# Nanobody substitutions against a Desulfarculaceae thioesterase domain-containing protein

A lone glutamate sits on a beta strand in this site, amid alanines, valines, leucines and several other charged side chains. The target is a thioesterase domain-containing protein from Desulfarculaceae, possibly just one domain of it. Every structure and effect on binding described here is computed, not measured.

Target: MSALSERLAYARRIVGEDPVATLLGIQVVAVDEGAATVSLLPQPHHLNSLGRVHGSTLYALADQAMAVAANTLENPALVVESHISFLGKAEPERRLLAAARLRNASRKLSLWEVEISDDQGRLVALASGRGYHSAGAPLAAKPD

Starting nanobody: EVQLVESGGGLVQAGGSLRLSCVASGIIFDAGILAWYRQPPGNERDWVATIVGDLTIYADSVKGRFTVSRDNAKNTLYLQMNSLEPEDTATYYCWDRFNNIWGQGTLVTVSS

In silico complex, binder last:
Amino acid sequence: MSALSERLAYARRIVGEDPVATLLGIQVVAVDEGAATVSLLPQPHHLNSLGRVHGSTLYALADQAMAVAANTLENPALVVESHISFLGKAEPERRLLAAARLRNASRKLSLWEVEISDDQGRLVALASGRGYHSAGAPLAAKPD
Amino acid sequence: EVQLVESGGGLVQAGGSLRLSCVASGIIFDAGILAWYRQPPGNERDWVATIVGDLTIYADSVKGRFTVSRDNAKNTLYLQMNSLEPEDTATYYCWDRFNNIWGQGTLVTVSS
């Protein structure tokens, strides 16, 4: 699967609608080659005991953005390492956007940066991650 | 090295309309988070609207009156401003959030 439009469709639908994203309500908003943005409107089940958006929710949002973006490239990819820094408050009534972009790539490895902001553009978190690209078939089944 | 240039500002009477444009020198990607901000005279920049893909989000003060849109084929972001009020007087800036690049601004003056 190498045509750009097919890779973008795969990233958006197969990766972007995976079971974890579906469970958490993470939605793909846009994809491009080497980039993706996902969205989440926080719900009570996304919150920690203090009523703030849980750090694991923010990590899941960042991870999904990276996974979708990495799978827009020629070869399928898995995220094999990531780090997140929690930089600002994520208000539970504000929509969150996680935007991932490619920073560097080699044949088998890619480096990704993710910025999580709220709907007013306030910085919430920064993440980075490494994608491992295999030449084999996608890890998830495809209809065609 | 995306550069952003706003245009379409000017003087308009209260109740009027203006359409602002923000032209990018490079490709605007769907995954890019683009926004409009405004800076009233003597005040800080205030968020107005955000667009990414088909998702649009507006500040309460402009909801229902302003519409943000984009034309990726033209590398252009738009802000349609209707039912303008004197409180909408400001310099309007477009912003590429992910690359942290601002335009130079276009002045909108709404007279009573």

Numbering is sequential along each chain, with no antibody scheme applied. All substitutions are in the binder, each made on the best design so far and compared with it.

## Step 1: Arg97Tyr/Phe98Tyr

This CDR3 pair underperforms badly in silico. Originally, Arg97 forms a salt bridge with target Glu115 and a hydrogen bond to the target's Gly121 backbone, while Phe98 rests against target Ala99 and Arg101. The variant cannot be placed reliably, so the lost positive charge is only a plausible cause.

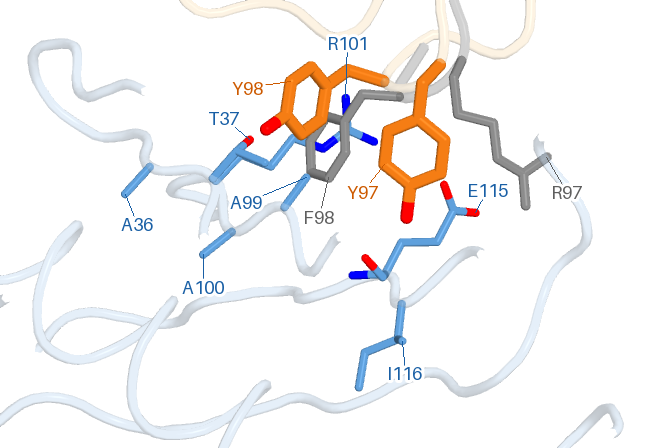
Arg97Tyr/Phe98Tyr laid onto the earlier pose, with old side chains gray, new ones orange, and target residues including Ala99, Arg101 and Glu115 blue. Each close-up shows one of several predicted models, with close polar atoms joined by dashes; the text follows the consensus of the predictions, so the two can differ.

## Step 2: Ile57Phe/Asn99Asp

Predicted affinity holds about level, and neither substitution is kept. In CDR2, Phe57 reaches target Arg95 and Leu97 as well as Asp119, which isoleucine already touches. In CDR3, Asp99 turns a hydrogen bond with target Arg101 into a salt bridge. Binder Ile33 loses contact with target Thr37, possibly offsetting these gains.

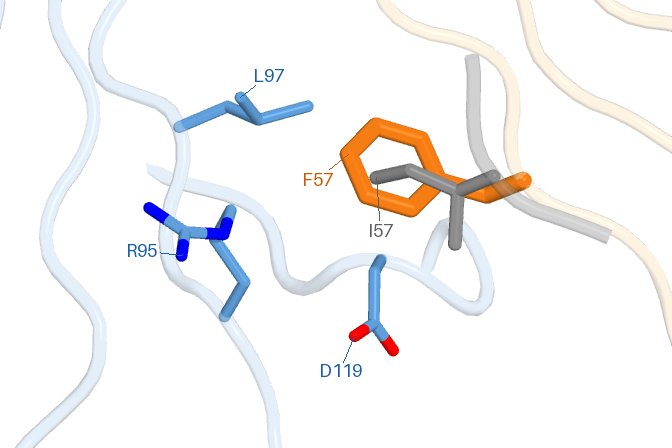
Ile57Phe beside target Arg95, Leu97 and Asp119.

## Step 3: Ala31Ile/Thr50Ser

The calculation strongly disfavors this pair and finds no dependable pose. CDR1's Ala31 had nestled against target Ala30, Ala35 and Ala36, whereas CDR2's Thr50 only grazed target Leu97 and Asp119. Crowding by isoleucine seems likely, though it is not tested alone.

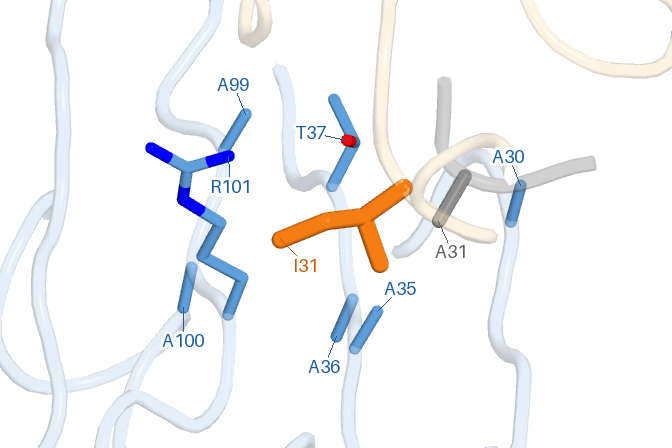
Ala31Ile laid onto the earlier pose, near target Ala30, Ala35 and Ala36.

## Step 4: Leu55Gly

This single substitution ranks far lower. Leu55 in CDR2 lies against target Val29. With glycine, the binder adopts another pose, in which position 55 merely brushes target Ile14. The hydrophobic contact probably helps hold the original orientation, and glycine may also loosen the loop.

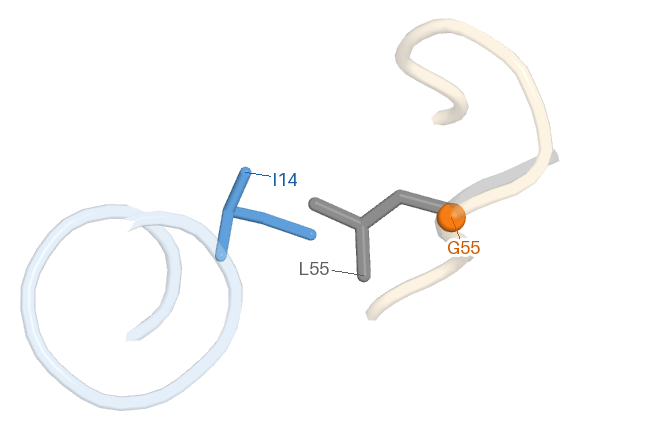
Leu55Gly near target Ile14, with the old binder laid onto the new pose.

## Step 5: Phe29Ser

Predicted affinity rises, making this the best design so far. CDR1's Phe29 leans on target Asp32; serine keeps that contact and adds a hydrogen bond. A hydroxyl plausibly suits the carboxylate better than a nonpolar ring does, even though binder Ala31 loses its backbone bond to the same aspartate.

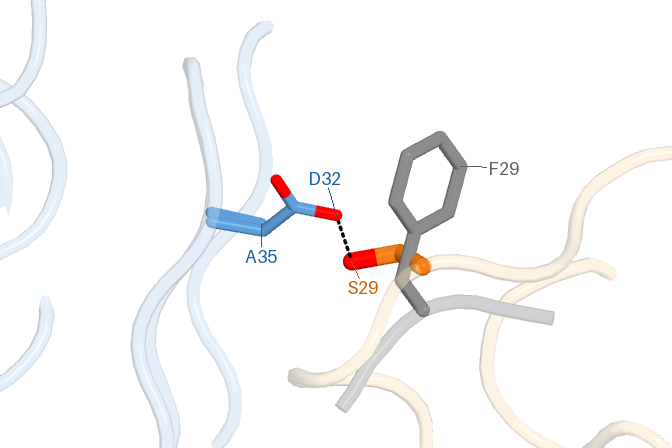
Phe29Ser beside target Asp32 and Ala35.

## Step 6: Asn99Asp

The ranking is essentially unchanged, so Asn99 stays. In this model the asparagine hardly reaches target Arg101, while aspartate forms a salt bridge with it. As in step 2, the pairing brings no net gain, perhaps because stripping water from the charges cancels their attraction.

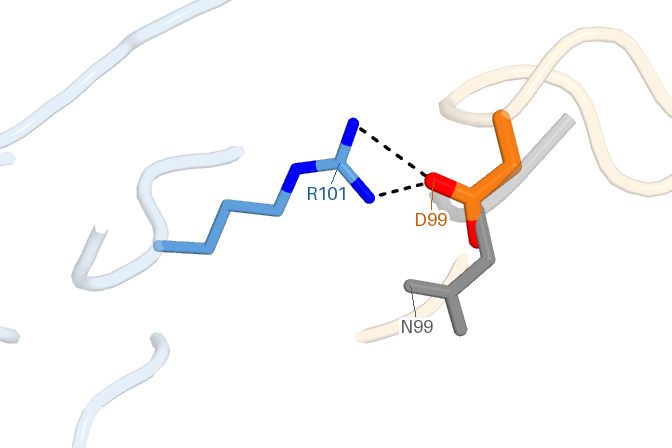
Asn99Asp beside target Arg101.

## Step 7: Arg97Thr/Phe98Asp

The modelled interface deteriorates sharply. Arg97's links to target Glu115 and Gly121 disappear, as does Phe98's seat on target Ala35, Ala99, Ala100 and Arg101. The binder settles differently, with Thr97 at target Gln27 and Asp98 paired with target Arg95. This suggests that the original CDR3 pair helps set the pose.

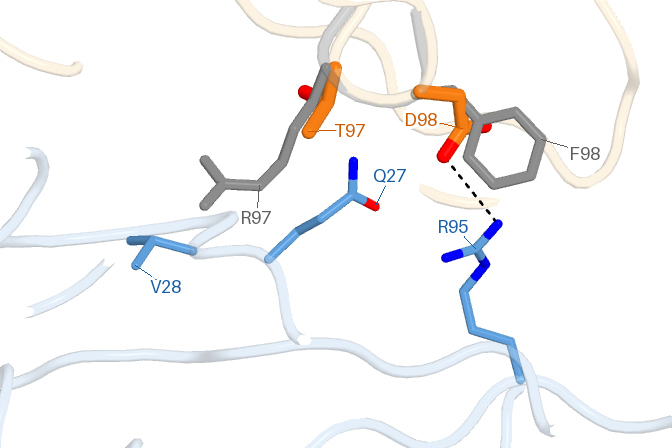
Arg97Thr/Phe98Asp near target Gln27, Val28 and Arg95, with the old binder laid onto the new pose.

## Step 8: Ser29Asp/Ile57Thr

Predicted affinity falls steeply. Asp29 replaces serine's hydrogen bond to target Asp32 with a nearby like charge, and binder Asp30 now sits close to that carboxylate too. Thr57 still touches target Asp119. Repulsion is the natural suspect, although the threonine may contribute.

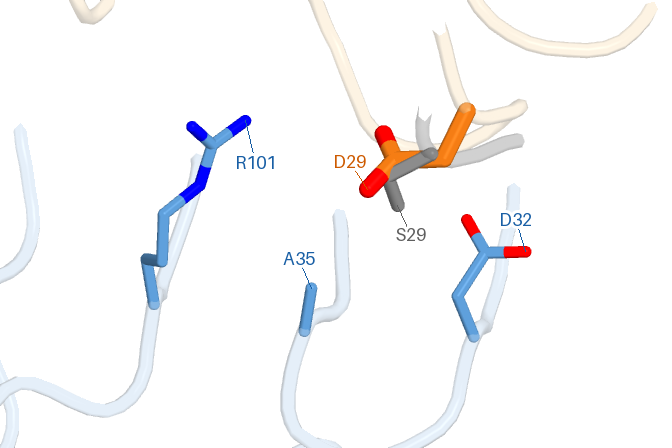
Ser29Asp with target Asp32, Ala35 and Arg101.

## Step 9: Ala31Ser/Arg97Lys

Together these rank far lower. Ser31 hydrogen-bonds to target Asp32 but gives up alanine's nonpolar contacts with target Ala30, Val31, Ala35 and Ala36. Lys97 keeps the salt bridge to target Glu115 but loses the bond to target Gly121. Either loss could matter, conservative as both substitutions look.

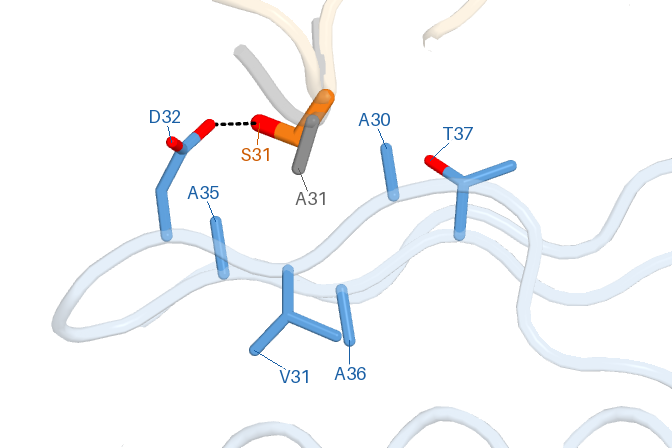
Ala31Ser among target Ala30, Val31, Asp32, Ala35 and Ala36.

## Step 10: Ser29Tyr/Arg97His

This variant is heavily disfavored by the calculation. Tyr29 touches target Asp32 without serine's hydrogen bond. His97 hydrogen-bonds to target Glu115, but the salt bridge and the bond to target Gly121 are gone. Both positions give up polar interactions, so the cost may be shared.

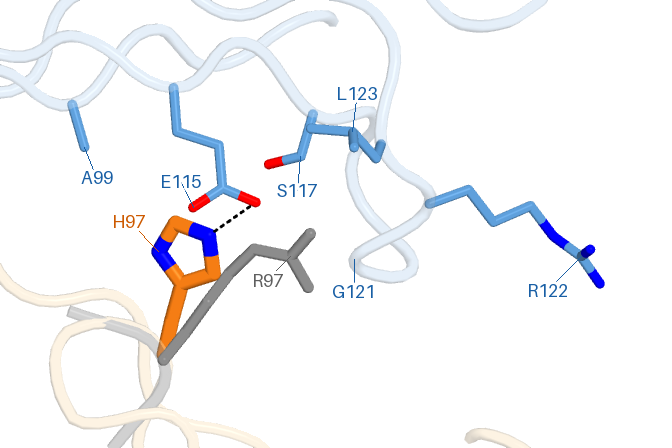
Arg97His near target Glu115, Ser117 and Gly121.

## Step 11: Asp30Leu/Phe98Met

The pair outperforms the best design so far in silico and is carried forward. In CDR1, Leu30 retains the backbone bond to target Asp32, adds packing against it and removes a neighboring negative charge. Met98 keeps its packing and backbone bond at target Arg101, though it covers less of the nearby alanines. Charge relief and a more adaptable side chain are both possible reasons.

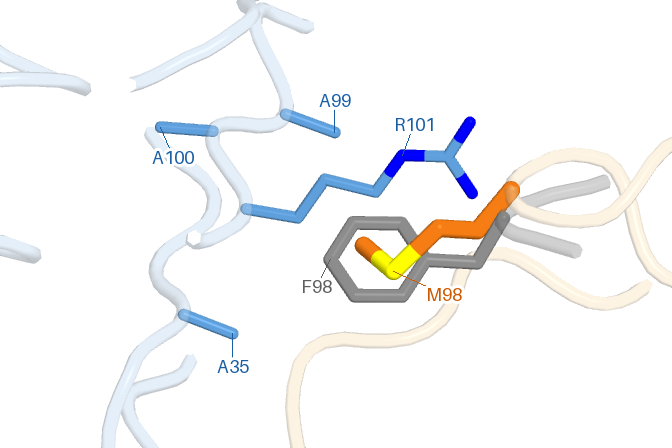
Phe98Met with target Ala35, Ala99, Ala100 and Arg101.

## Step 12: Val52Ile/Trp95Asp

Predicted affinity falls a long way, and no trustworthy pose emerges. CDR2's Val52 had fitted against target Val29, Thr37 and Leu97, where extra bulk may be unwelcome. CDR3's Trp95 only skimmed target Gly121, but replacing its large ring with a charge could disturb the binder's own structure.

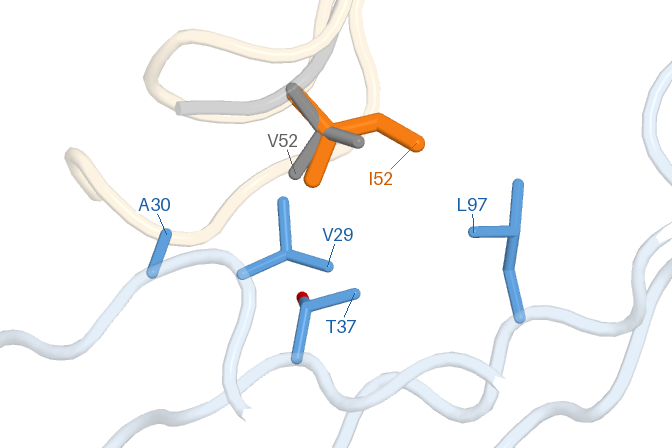
Val52Ile near target Val29, Thr37 and Leu97.

## Step 13: Gly32Ala/Ile57Phe

The modelled interface improves, and both substitutions are kept. Phe57 spans target Arg95 and Asp119, where isoleucine meets only the latter. Binder position 32, in CDR1, has no lasting target contact before or after, but alanine may steady the loop. Binder Ile33 and Met98 gain contact with target Ala99, while hydrogen bonds from Ser29 to target Asp32 and from framework Tyr37 to target Gln120 vanish. Since Phe57 was also part of the neutral pair in step 2, it cannot take sole credit.

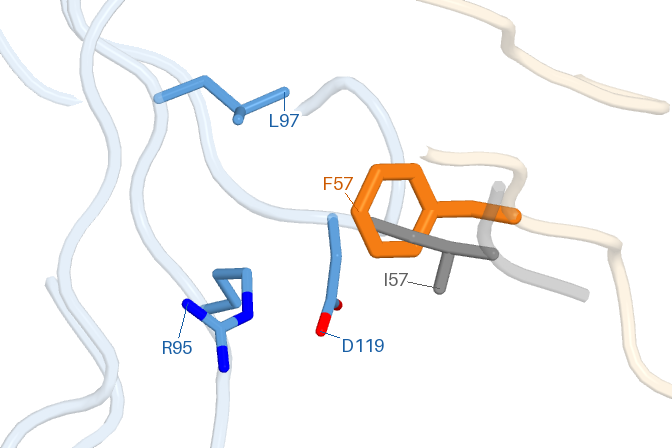
Ile57Phe with target Arg95, Leu97 and Asp119.

## Step 14: Ile28His/Met98Phe

This combination underperforms by a wide margin in silico. Position 28 in CDR1 scarcely meets target Asp32 with either side chain. Phe98 keeps methionine's contacts with target Ala99 and Arg101 but not Ala35, and binder Ala31 loses target Val31. These small shifts do not explain so large a drop.

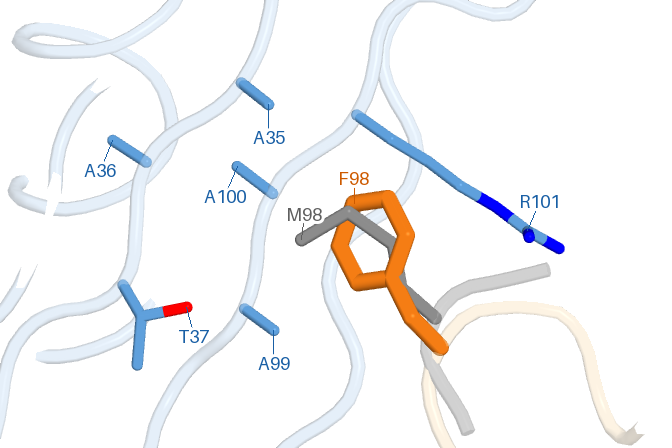
Met98Phe near target Ala35, Ala99 and Arg101.

## Step 15: Arg97Trp/Asn99Trp

The double tryptophan ranks much lower. Trp97 lies on target Ala99, Glu115 and Ser117 without arginine's polar bonds, and Trp99 trades a hydrogen bond to target Arg101 for packing. Between them, Met98 loses target Ala35 and Ala99. Bulk appears to be a poor replacement for polar partners here.

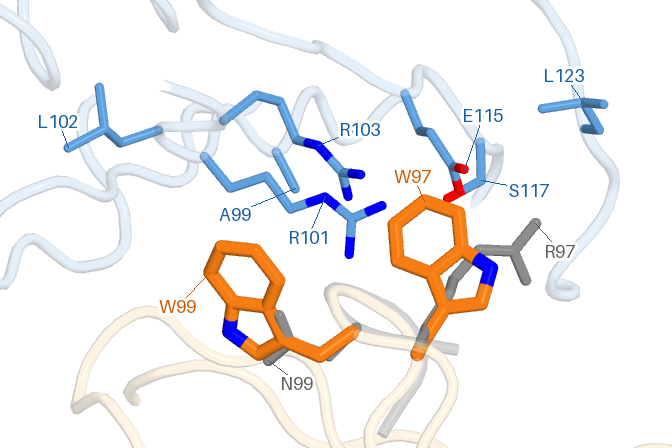
Arg97Trp/Asn99Trp with target Ala99, Arg101, Glu115 and Ser117.

## Step 16: Ala31Pro/Met98Phe

The calculation disfavors this pair, though less severely. Pro31 preserves alanine's contacts and adds target Asp32, while Phe98 adds target Ala100. However, binder Leu30 loses its backbone bond and packing at target Asp32, and Ile33 parts from target Thr37. Proline may be reshaping CDR1 at its neighbors' expense.

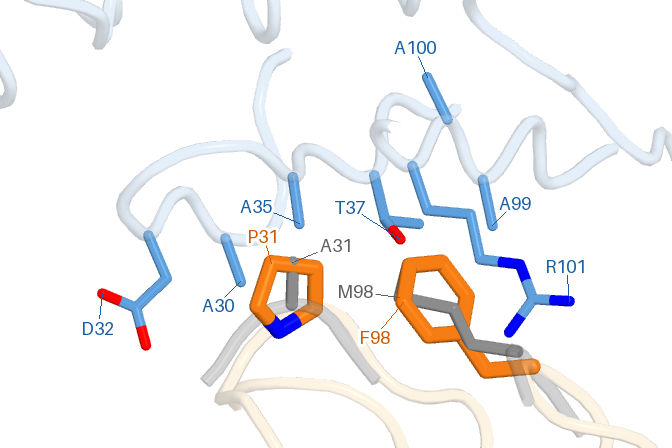
Ala31Pro/Met98Phe with target Asp32, Thr37, Ala100 and Arg101.

## Step 17: Ser29Arg/Leu30Gly

The modelled interface deteriorates greatly. Like the serine it replaces, Arg29 only grazes target Asp32, forming no salt bridge. Gly30 keeps the backbone bond to that aspartate but loses leucine's packing. Binder Ala31 slips off target Val31, and Ile33 off target Thr37 and Ala99, consistent with a looser CDR1.

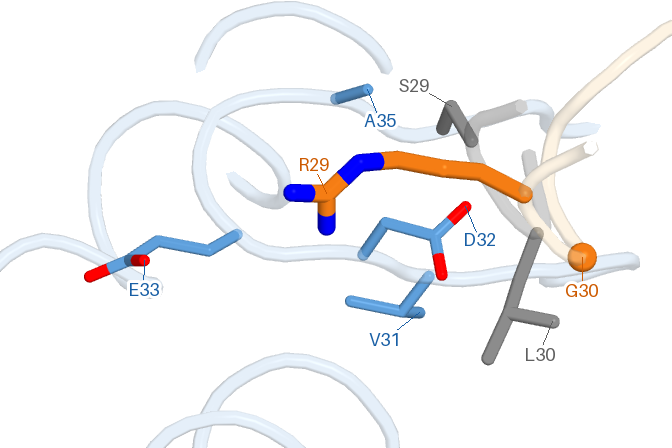
Ser29Arg/Leu30Gly near target Val31, Asp32, Glu33 and Ala35.

## The overall best design and what this target wants

The design from step 13 is the overall best. It carries Phe29Ser/Asp30Leu/Gly32Ala/Ile57Phe/Phe98Met and ranks far higher than the starting nanobody in the calculation.

Final nanobody: EVQLVESGGGLVQAGGSLRLSCVASGIISLAAILAWYRQPPGNERDWVATIVGDLTFYADSVKGRFTVSRDNAKNTLYLQMNSLEPEDTATYYCWDRMNNIWGQGTLVTVSS

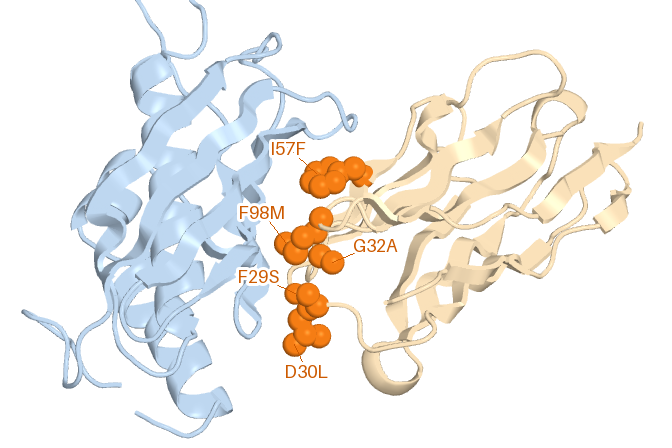
The whole final complex, with the target pale blue, the binder pale orange and side chains that differ from the start as orange spheres.

In CDR1, the predictions favor uncharged side chains around target Asp32: a small polar serine at 29 and a nonpolar leucine at 30. Alanine at 31 fits the target's alanine patch, with Ala32 beside it and Ile33 resting on target Thr37, Leu97 and Ala99. In CDR2, they favor aliphatic Val52 and Leu55 over target Val29, and accept aromatic Phe57 against target Arg95 and Asp119. Framework Trp47 covers target Asp119 and Gln120.

In CDR3, the predictions favor Arg97, which reaches both target Glu115 and the target's Gly121 backbone. Every variant lacking it ranks far lower, though each carries a second substitution. Flexible, nonpolar Met98 and polar Asn99 engage target Arg101, where an added salt bridge brings no predicted benefit.

The calculations argue against glycine at binder position 55. Less directly, because the evidence comes from pairs, they also argue against negative charge near target Asp32, glycine at binder position 30, and larger or polar replacements for binder Ala31.